A nanobody against a Streptomycetaceae molybdopterin dinucleotide-binding domain-containing protein

The starting design was a 117-residue nanobody that lay against a strand and a short helix of this protein, its target.

Target: MPAGYKHFFKLDSAKKVSGNTVVRVTPQTCKVNTENDEDVVYTPSGAARSLGFASGASVKVLRDTTTVKVAPKWLVNHELTNTPYFHYRVNGQNQITAMQEIYHP

Starting nanobody: EVQLVESGGGLVQTGGSLRLSCTASGSISSFTEIGWYRQVPGTQYELVAGIDKYGSIFYEDSVKGRFTISRDNAKNTLYLQMNSLKPEDTGMYYCAGWNKSPLKSSWGQGTQVTVSS

Predicted starting complex, target first:
Amino acid sequence: MPAGYKHFFKLDSAKKVSGNTVVRVTPQTCKVNTENDEDVVYTPSGAARSLGFASGASVKVLRDTTTVKVAPKWLVNHELTNTPYFHYRVNGQNQITAMQEIYHP
Amino acid sequence: EVQLVESGGGLVQTGGSLRLSCTASGSISSFTEIGWYRQVPGTQYELVAGIDKYGSIFYEDSVKGRFTISRDNAKNTLYLQMNSLKPEDTGMYYCAGWNKSPLKSSWGQGTQVTVSS
């Protein structure tokens, strides 16, 4: 389980809605696998939902061992092939202010 | 595989201008997105400006109004005009293109931009 992070989702899809990026996500909880203490397991913690982005939102995706900050619309143009989990933050209007891809084997 | 080579970096004083060029060994229009990234201290890369396959342009907020991205598909060249440069613009600048099938990126070796006060 990534230390210090409380909010996770799986990215299900991204699309353009009226010129804006909207993502479909499934909230997750993060647990250590009790059969294998080395593994981290993400389990759905709520129903899938759609979220938009705040102005200036930070979207970070993995490139090898580093992160690359991209525009939110990058998610529409590039489907991630691995099960893409992110830690994320939202503002008081439930818009994403930050999301960062988590390495997940 | 398309290779990308950046040029045009250098030392410039605050308020100055630079024009970066990125020459591709193949068609830059084949990327789903191509753009300029700069390396922030602490090892991450940040998109500064990009153009997607639909012609949509993105600028990072701190460069809007100062930087202009453009491309010449006939010359397979991407440009970044950087005006009103500030010390915080200092960094290694990379040209990078993304494809979605398979998902991957192609990166140049970078060109150093140093803005003195």
């Amino acid at each position: 389980m990534p230390a210090g992070y409380k909010h996770f989702f799986k990215l299900d899809s991204a699309k353009k809605v009226s010129g804006n990026t909207v993502v479909r996500v499934t909230p997750q909880t993060c647990k250590v696998n009790t059969e294998n203490d080395e593994d981290v397991v993400y389990t759905p913690s709520g129903a899938a939902r759609s979220l938009g982005f705040a102005s200036g939102a930070s979207v970070k995706v993995l490139r090898d061992t580093t992160t690359v900050k991209v525009a939110p619309k990058w998610l529409v143009n590039h489907e991630l092939t691995n099960t893409p989990y992110f830690h994320y933050r939202v503002n008081g209007q439930n818009q994403i202010t930050a999301m960062q891809e988590i390495y997940h084997p | 595989e398309v290779q990308l080579v950046e040029s045009g970096g250098g030392l410039v004083q605050t308020g100055g201008s630079l024009r970066l060029s990125c020459t591709a060994s193949g068609s830059i229009s084949s990327f789903t997105e191509i753009g300029w990234y700069r390396q922030v201290p602490g090892t991450q890369y940040e998109l500064v400006a990009g153009i997607d396959k639909y012609g949509s342009i993105f600028y990072e907020d701190s460069v809007k109004g100062r930087f202009t991205i453009s491309r010449d598909n006939a010359k397979n060249t991407l440009y970044l005009q950087m005006n009103s440069l500030k010390p915080e613009d200092t960094g290694m600048y990379y040209c990078a293109g993304w494809n979605k099938s398979p998902l991957k990126s192609s990166w140049g070796q970078g060109t150093q931009v140093t803005v003195s006060s």

Numbering is sequential along each chain, not an antibody scheme. All structures and outcomes here were computed from predicted interfaces, not measured.

Framework residues Tyr45 and Leu47 paired their backbones with the target strand at Thr67 and Lys69. In CDR2, Asp52 formed a salt bridge with target Lys73, and Phe58 rested against target Ala71. CDR1's Thr32 and CDR3's Trp98, Lys100 and Leu103 gathered around target His78.

1. Glutamate 33 to leucine with phenylalanine 58 to tyrosine left predicted affinity far below the starting design's. Glu33 had grazed target Lys73, Trp74 and His78, and Phe58 had met Ala71. The mutant could not be placed reliably, so neither mutation could be singled out.

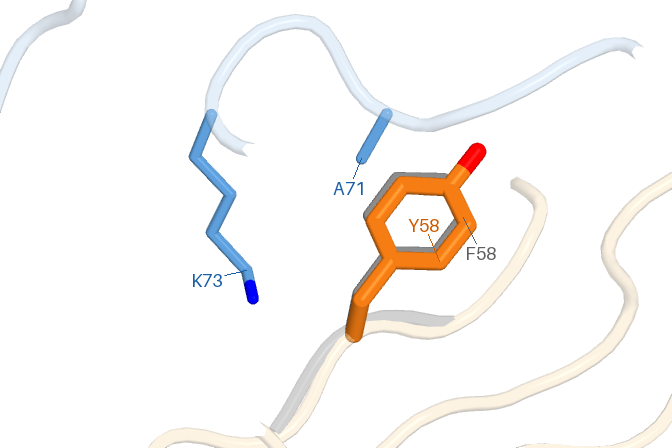
Phenylalanine 58 to tyrosine, overlaid on the earlier pose near target Ala71 and Lys73, with the old side chain gray, the new orange and the target blue. In every panel, a dashed line is a polar contact in that particular model; the text counts only contacts that most of the models share.

2. Relative to the starting design, phenylalanine 58 to leucine made a poorer predicted binder. Leucine met target Lys73 and Trp74 instead of Ala71. New contacts from Trp98 and Lys100 to target Glu79 apparently did not make up for losing the ring.

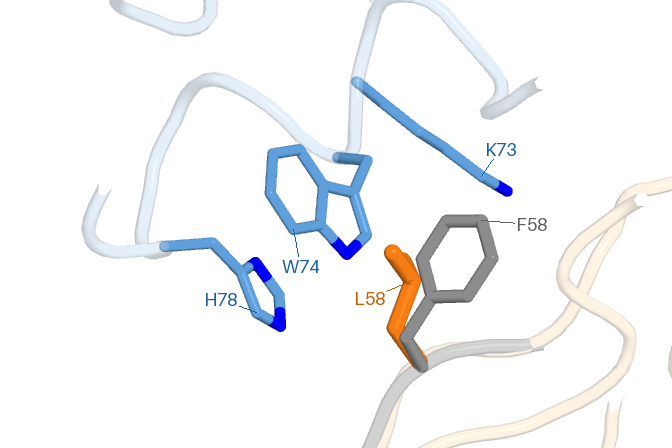
Phenylalanine 58 to leucine in the mutant's pose, near target Lys73, Trp74 and His78.

3. With threonine 32 to asparagine and leucine 103 to glycine, the target was expected to be held more weakly. Asn32 kept the hydrogen bond to target His78 and added one to Asn77's backbone. Glycine, however, gave up leucine's hydrophobic contact with target Trp74, His78 and Leu80, a plausible but unisolated cause.

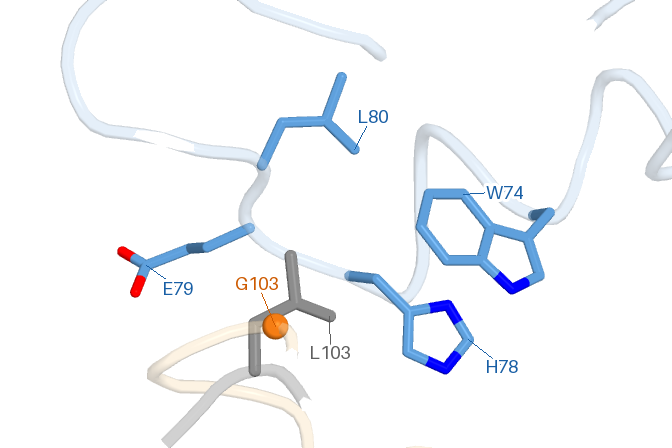
Leucine 103 to glycine near target Trp74, His78, Glu79 and Leu80.

4. Asparagine 99 to serine had essentially no effect on predicted binding. Both small polar residues only brushed target His78, and the starting design remained the current lead.

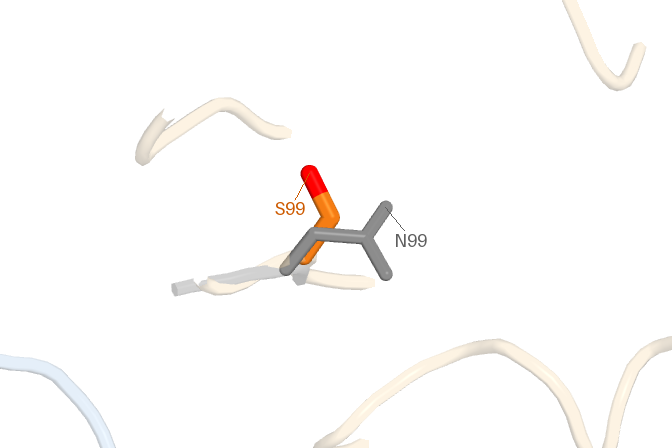
Asparagine 99 to serine, with no target residue close enough to draw.

5. After aspartate 52 to threonine and proline 102 to threonine, predicted affinity improved, and this mutant became the current lead. Thr52 traded the salt bridge with target Lys73 for a glancing contact with His78, while position 102 had no lasting contact either way. The binder seemed to resettle: Thr32 reached target Glu79, Trp98 reached Glu79 and Leu80, and Glu46 left Lys69. That shift may explain the gain, which could belong to either mutation or both.

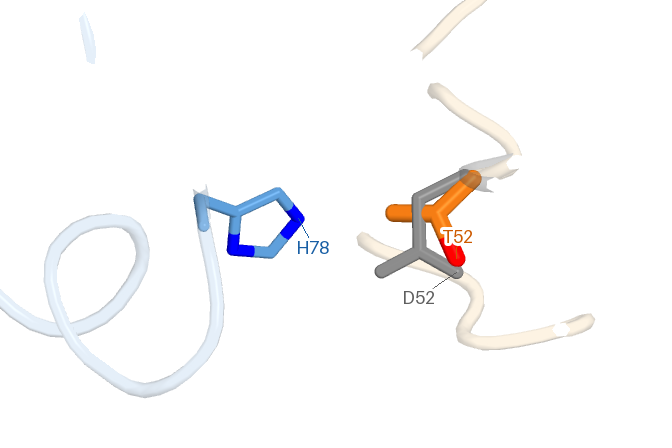
Aspartate 52 to threonine in the mutant's pose, near target His78.

6. Leucine 103 to glycine with serine 105 to threonine gave a poorer predicted binder than the current lead. Leu103 by now only skimmed target Asp64 and Thr81, and glycine skimmed Asp64 alone. Thr105 kept serine's backbone hydrogen bond to Asp64, bonded to that residue's backbone too and met target Arg63, although Trp107 lost target Thr66. These contacts did not clearly explain the decline.

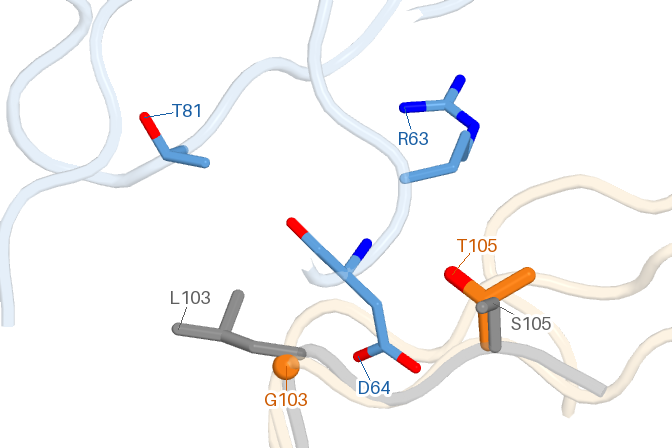
Serine 105 to threonine and leucine 103 to glycine near target Arg63, Asp64 and Thr81.

7. With threonine 32 to tryptophan and lysine 100 to arginine, the modelled hold was much weaker. Trp32 kept target Glu79 and added Thr81, but Arg100 lost lysine's salt bridge to Glu79, and Trp98 left target Glu79 and Leu80. New hydrogen bonds elsewhere apparently could not offset the disruption of this loop.

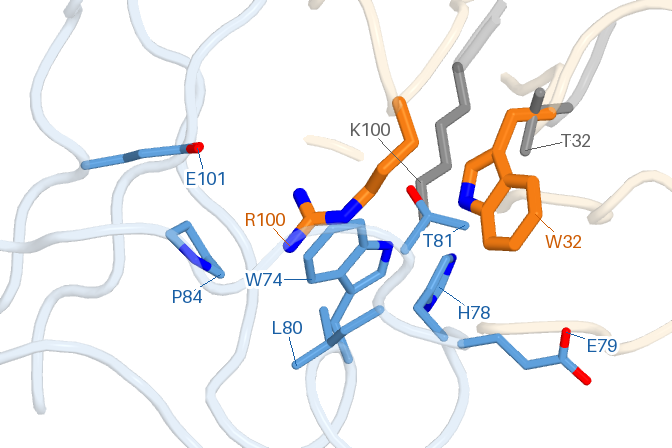
Lysine 100 to arginine and threonine 32 to tryptophan near target Glu79, Leu80 and Thr81.

8. Leucine 103 to asparagine weakened predicted binding. A hydrogen bond to target Asp64's backbone replaced leucine's faint contacts, but Glu33 lost its hydrogen bond to target Trp74. Leucine may have helped shape CDR3.

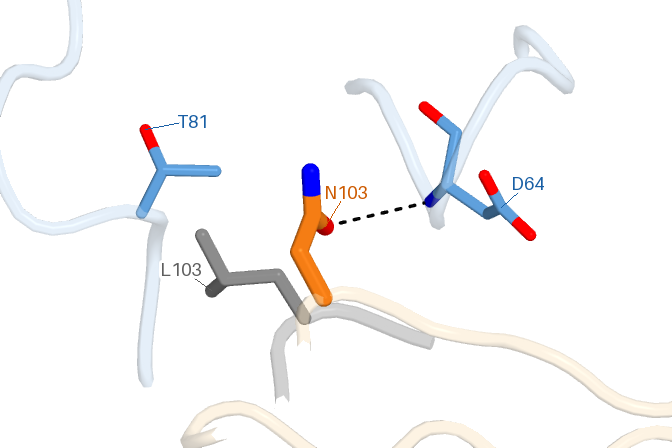
Leucine 103 to asparagine near target Asp64 and Thr81.

9. After serine 105 to proline, predicted affinity fell sharply, and no dependable binding arrangement emerged. Serine's backbone had hydrogen-bonded to target Asp64. Proline has no amide hydrogen and restricts the backbone, either of which could have spoiled that contact.

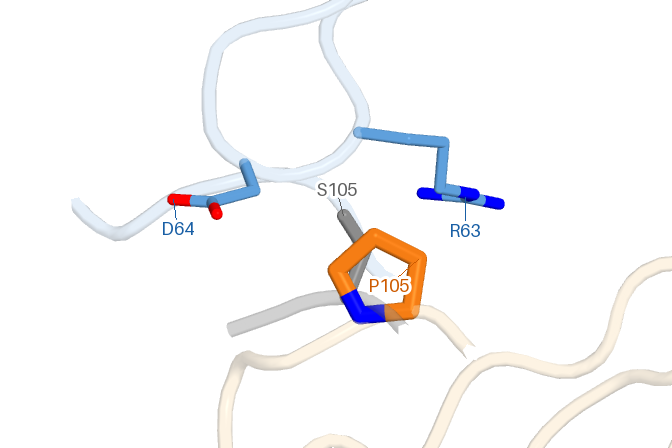
Serine 105 to proline near target Arg63 and Asp64.

10. Glutamate 33 to valine with lysine 100 to asparagine made a far poorer predicted binder, whose position on the target was uncertain. In the current lead, Glu33 formed a salt bridge with target Arg63, and Lys100 with target Glu79. Neutral replacements could supply neither, which probably mattered.

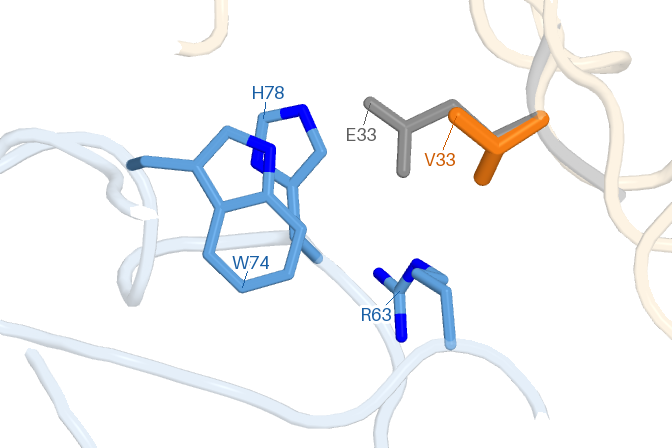
Glutamate 33 to valine, overlaid on the earlier pose near target Arg63, Trp74 and His78.

11. With phenylalanine 58 to isoleucine, the target was expected to be held far more weakly. Isoleucine kept target Lys73 and Trp74 but, like leucine, missed Ala71. Trp98 also lost target Glu79 and Leu80, and Ser105 lost Asp64, suggesting that the ring helped seat the whole binder.

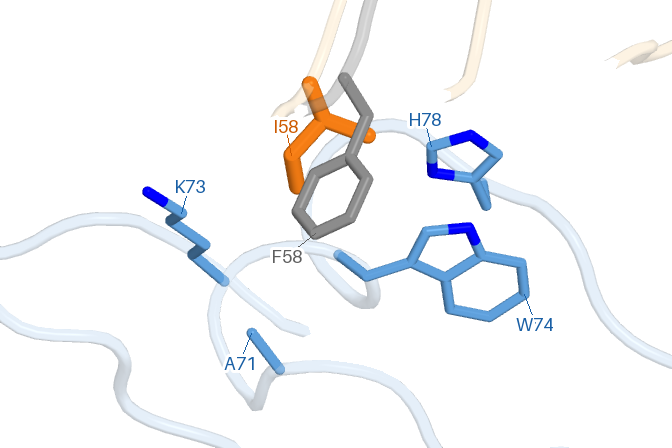
Phenylalanine 58 to isoleucine near target Ala71, Lys73, Trp74 and His78.

12. Lysine 100 to serine with serine 105 to isoleucine greatly weakened predicted binding. Short, neutral Ser100 lost the salt bridge to target Glu79, and Ile105 leaned on target Arg63 without the hydrogen bond to Asp64. Trp98 and Trp107 shed contacts too, and a new salt bridge from Lys104 to Asp64 did not rescue the mutant.

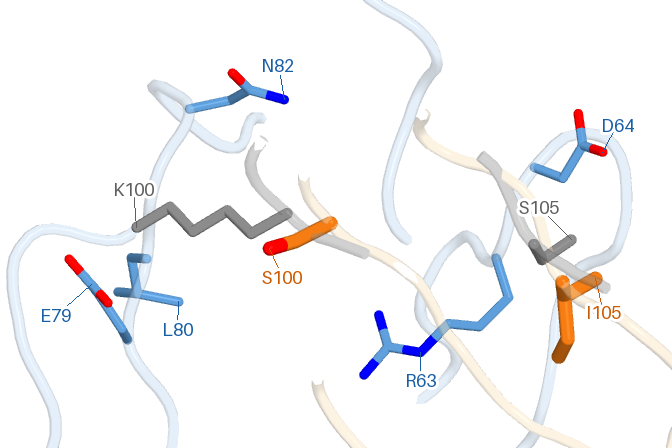
Lysine 100 to serine and serine 105 to isoleucine near target Arg63, Asp64 and Glu79.

13. After glutamate 33 to aspartate, predicted affinity rose, and the mutation joined the current lead. Aspartate kept the salt bridge to target Arg63 but released Trp74, while Thr52 settled against target His78 and Glu46 regained target Lys69. The shorter acid may have allowed a closer fit without sacrificing charge pairing.

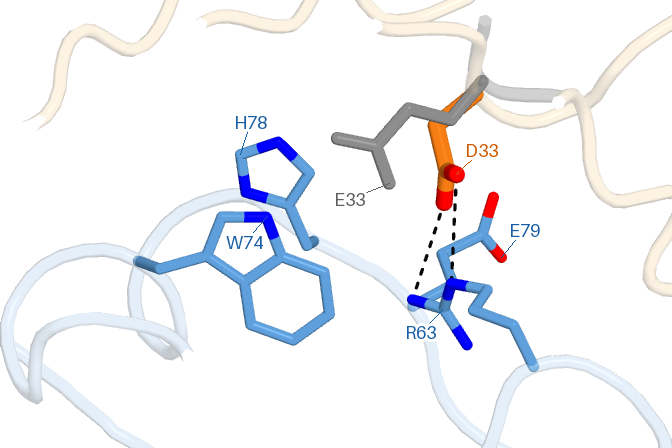
Glutamate 33 to aspartate near target Arg63, Trp74, His78 and Glu79.

14. Aspartate 33 back to glutamate with leucine 103 to glycine produced a poorer predicted binder. The salt bridge to target Arg63 survived, but Thr52 lost target His78, consistent with the longer acid fitting less well. Gly103 also lost a faint contact with target Thr81 and may have contributed.

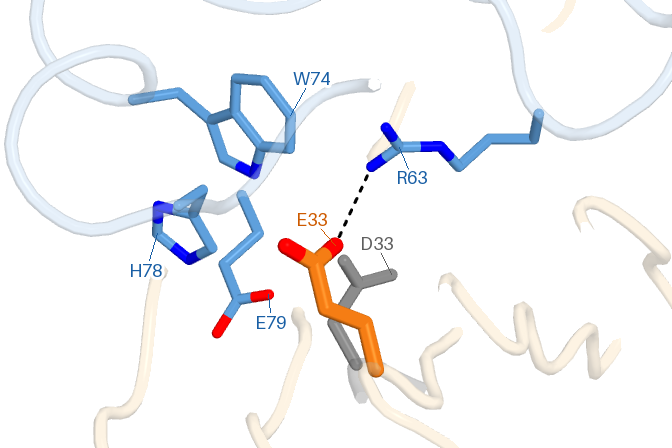
Aspartate 33 to glutamate near target Arg63, Trp74, His78 and Glu79.

15. With lysine 100 to arginine alone, the computed hold was far weaker. Arginine still touched target Glu79, kept the hydrogen bond to Leu80's backbone and added one to Asn82, but the Glu79 salt bridge vanished. Positive charge was apparently not enough, and lysine's compact tip may have suited the geometry better.

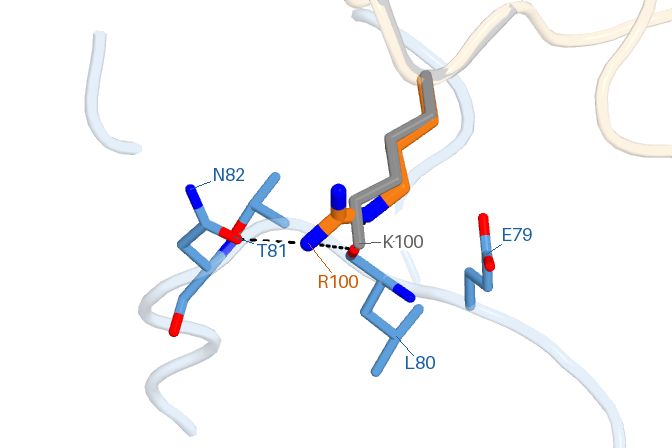
Lysine 100 to arginine near target Glu79, Leu80, Thr81 and Asn82.

16. Phenylalanine 58 to tryptophan severely weakened predicted binding. The larger ring kept target Trp74 but exchanged Ala71 and Lys73 for His78, and Glu46 lost target Lys69. It was probably too bulky to sit where phenylalanine had.

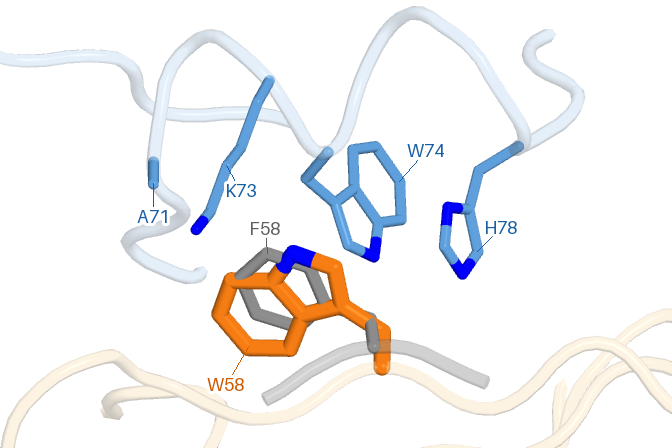
Phenylalanine 58 to tryptophan near target Ala71, Lys73, Trp74 and His78.

17. After tyrosine 59 to proline and lysine 104 to arginine, predicted affinity dropped steeply. Before and after, these positions only grazed target Lys73 and Asp64, respectively. Yet Thr32, Thr52 and Phe58 lost target Glu79, His78 and Ala71, in that order. Proline may have distorted CDR2, though it was not tested alone.

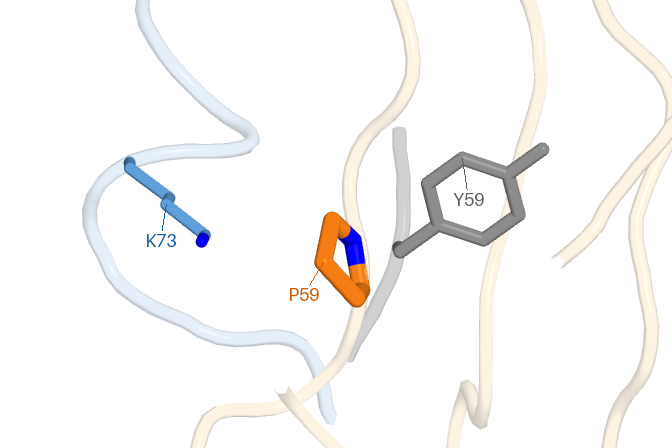
Tyrosine 59 to proline near target Lys73.

18. Threonine 52 to lysine with leucine 103 to isoleucine made a much poorer predicted binder. Threonine's snug contact with target His78 gave way to loose ones along Val76 to His78, perhaps because lysine was too long. Ile103 stayed peripheral, and Lys100 lost its hydrogen bond to target Leu80. Either mutation could have been responsible.

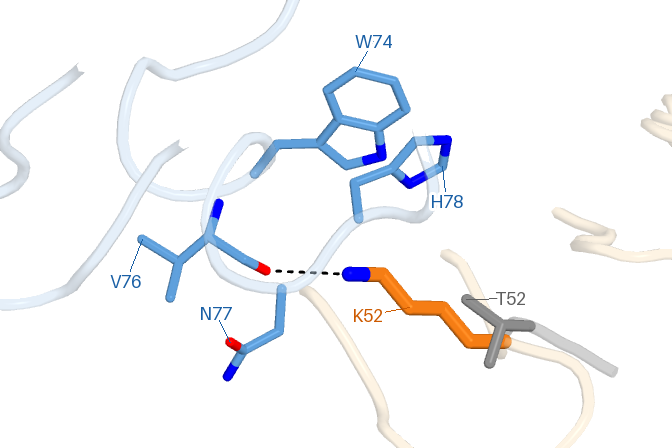
Threonine 52 to lysine near target Trp74, Val76, Asn77 and His78.

19. With phenylalanine 58 to tyrosine alone, the target was expected to be held more tightly, and the mutation was kept. Tyrosine preserved the ring's contacts with target Ala71, Lys73 and Trp74 and added a hydrogen bond to Ala71's backbone, presumably through its hydroxyl. Tyr59 gained a backbone hydrogen bond to Lys73. The first mutant's poor showing therefore probably reflected Leu33 or the different background.

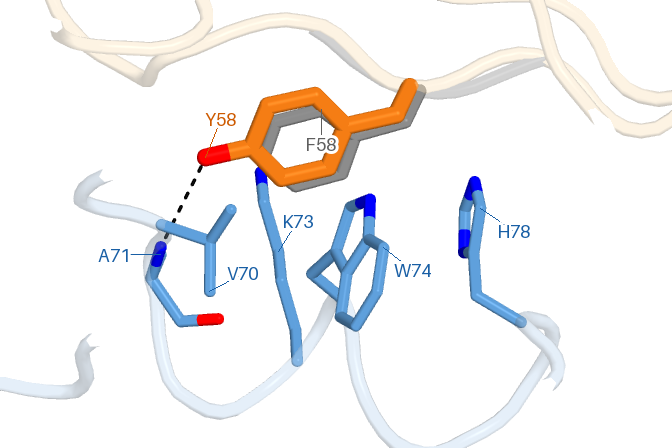
Phenylalanine 58 to tyrosine near target Ala71, Lys73 and Trp74.

That mutant was the best overall, carrying Asp33, Thr52, Tyr58 and Thr102. Its interface was modelled with confidence, and its predicted binding was far better than the starting design's.

Final nanobody: EVQLVESGGGLVQTGGSLRLSCTASGSISSFTDIGWYRQVPGTQYELVAGITKYGSIYYEDSVKGRFTISRDNAKNTLYLQMNSLKPEDTGMYYCAGWNKSTLKSSWGQGTQVTVSS

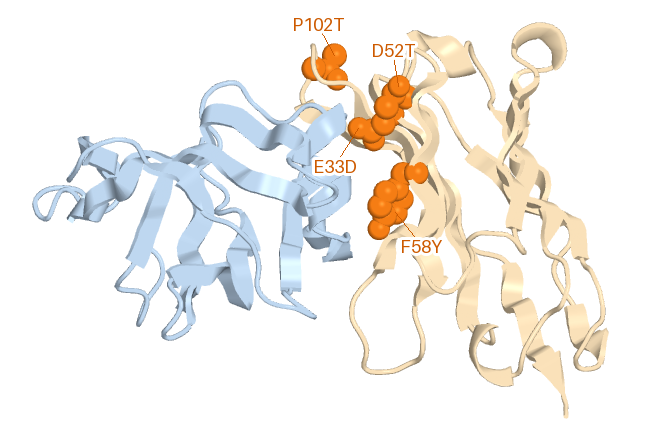
The final complex, with the target pale blue, the binder pale orange and side chains differing from the start as orange spheres.

Overall, the predictions favored a binder whose framework paired with the target strand through Tyr45 and Leu47, with Trp107 against target Val68 and Trp98 against target Arg63, Glu79 and Leu80, though none of these was mutated. They favored an acid at 33, preferably aspartate, for target Arg63, and lysine specifically at 100 for target Glu79. Position 58 did best with a six-membered ring reaching target Ala71, especially tyrosine. Small, neutral threonine suited position 52 beside target His78, although it arrived together with Thr102. Serine at 105, bonded to target Asp64, and leucine at 103 were best left alone.

The predictions argued against aliphatic residues or tryptophan at 58, arginine at 100, asparagine at 103 and proline at 105. On evidence from paired mutations only, they also disfavored neutral residues at 33 or 100, lysine at 52, proline at 59 and glycine at 103. An extra hydrogen bond tended to help only when the existing contacts survived.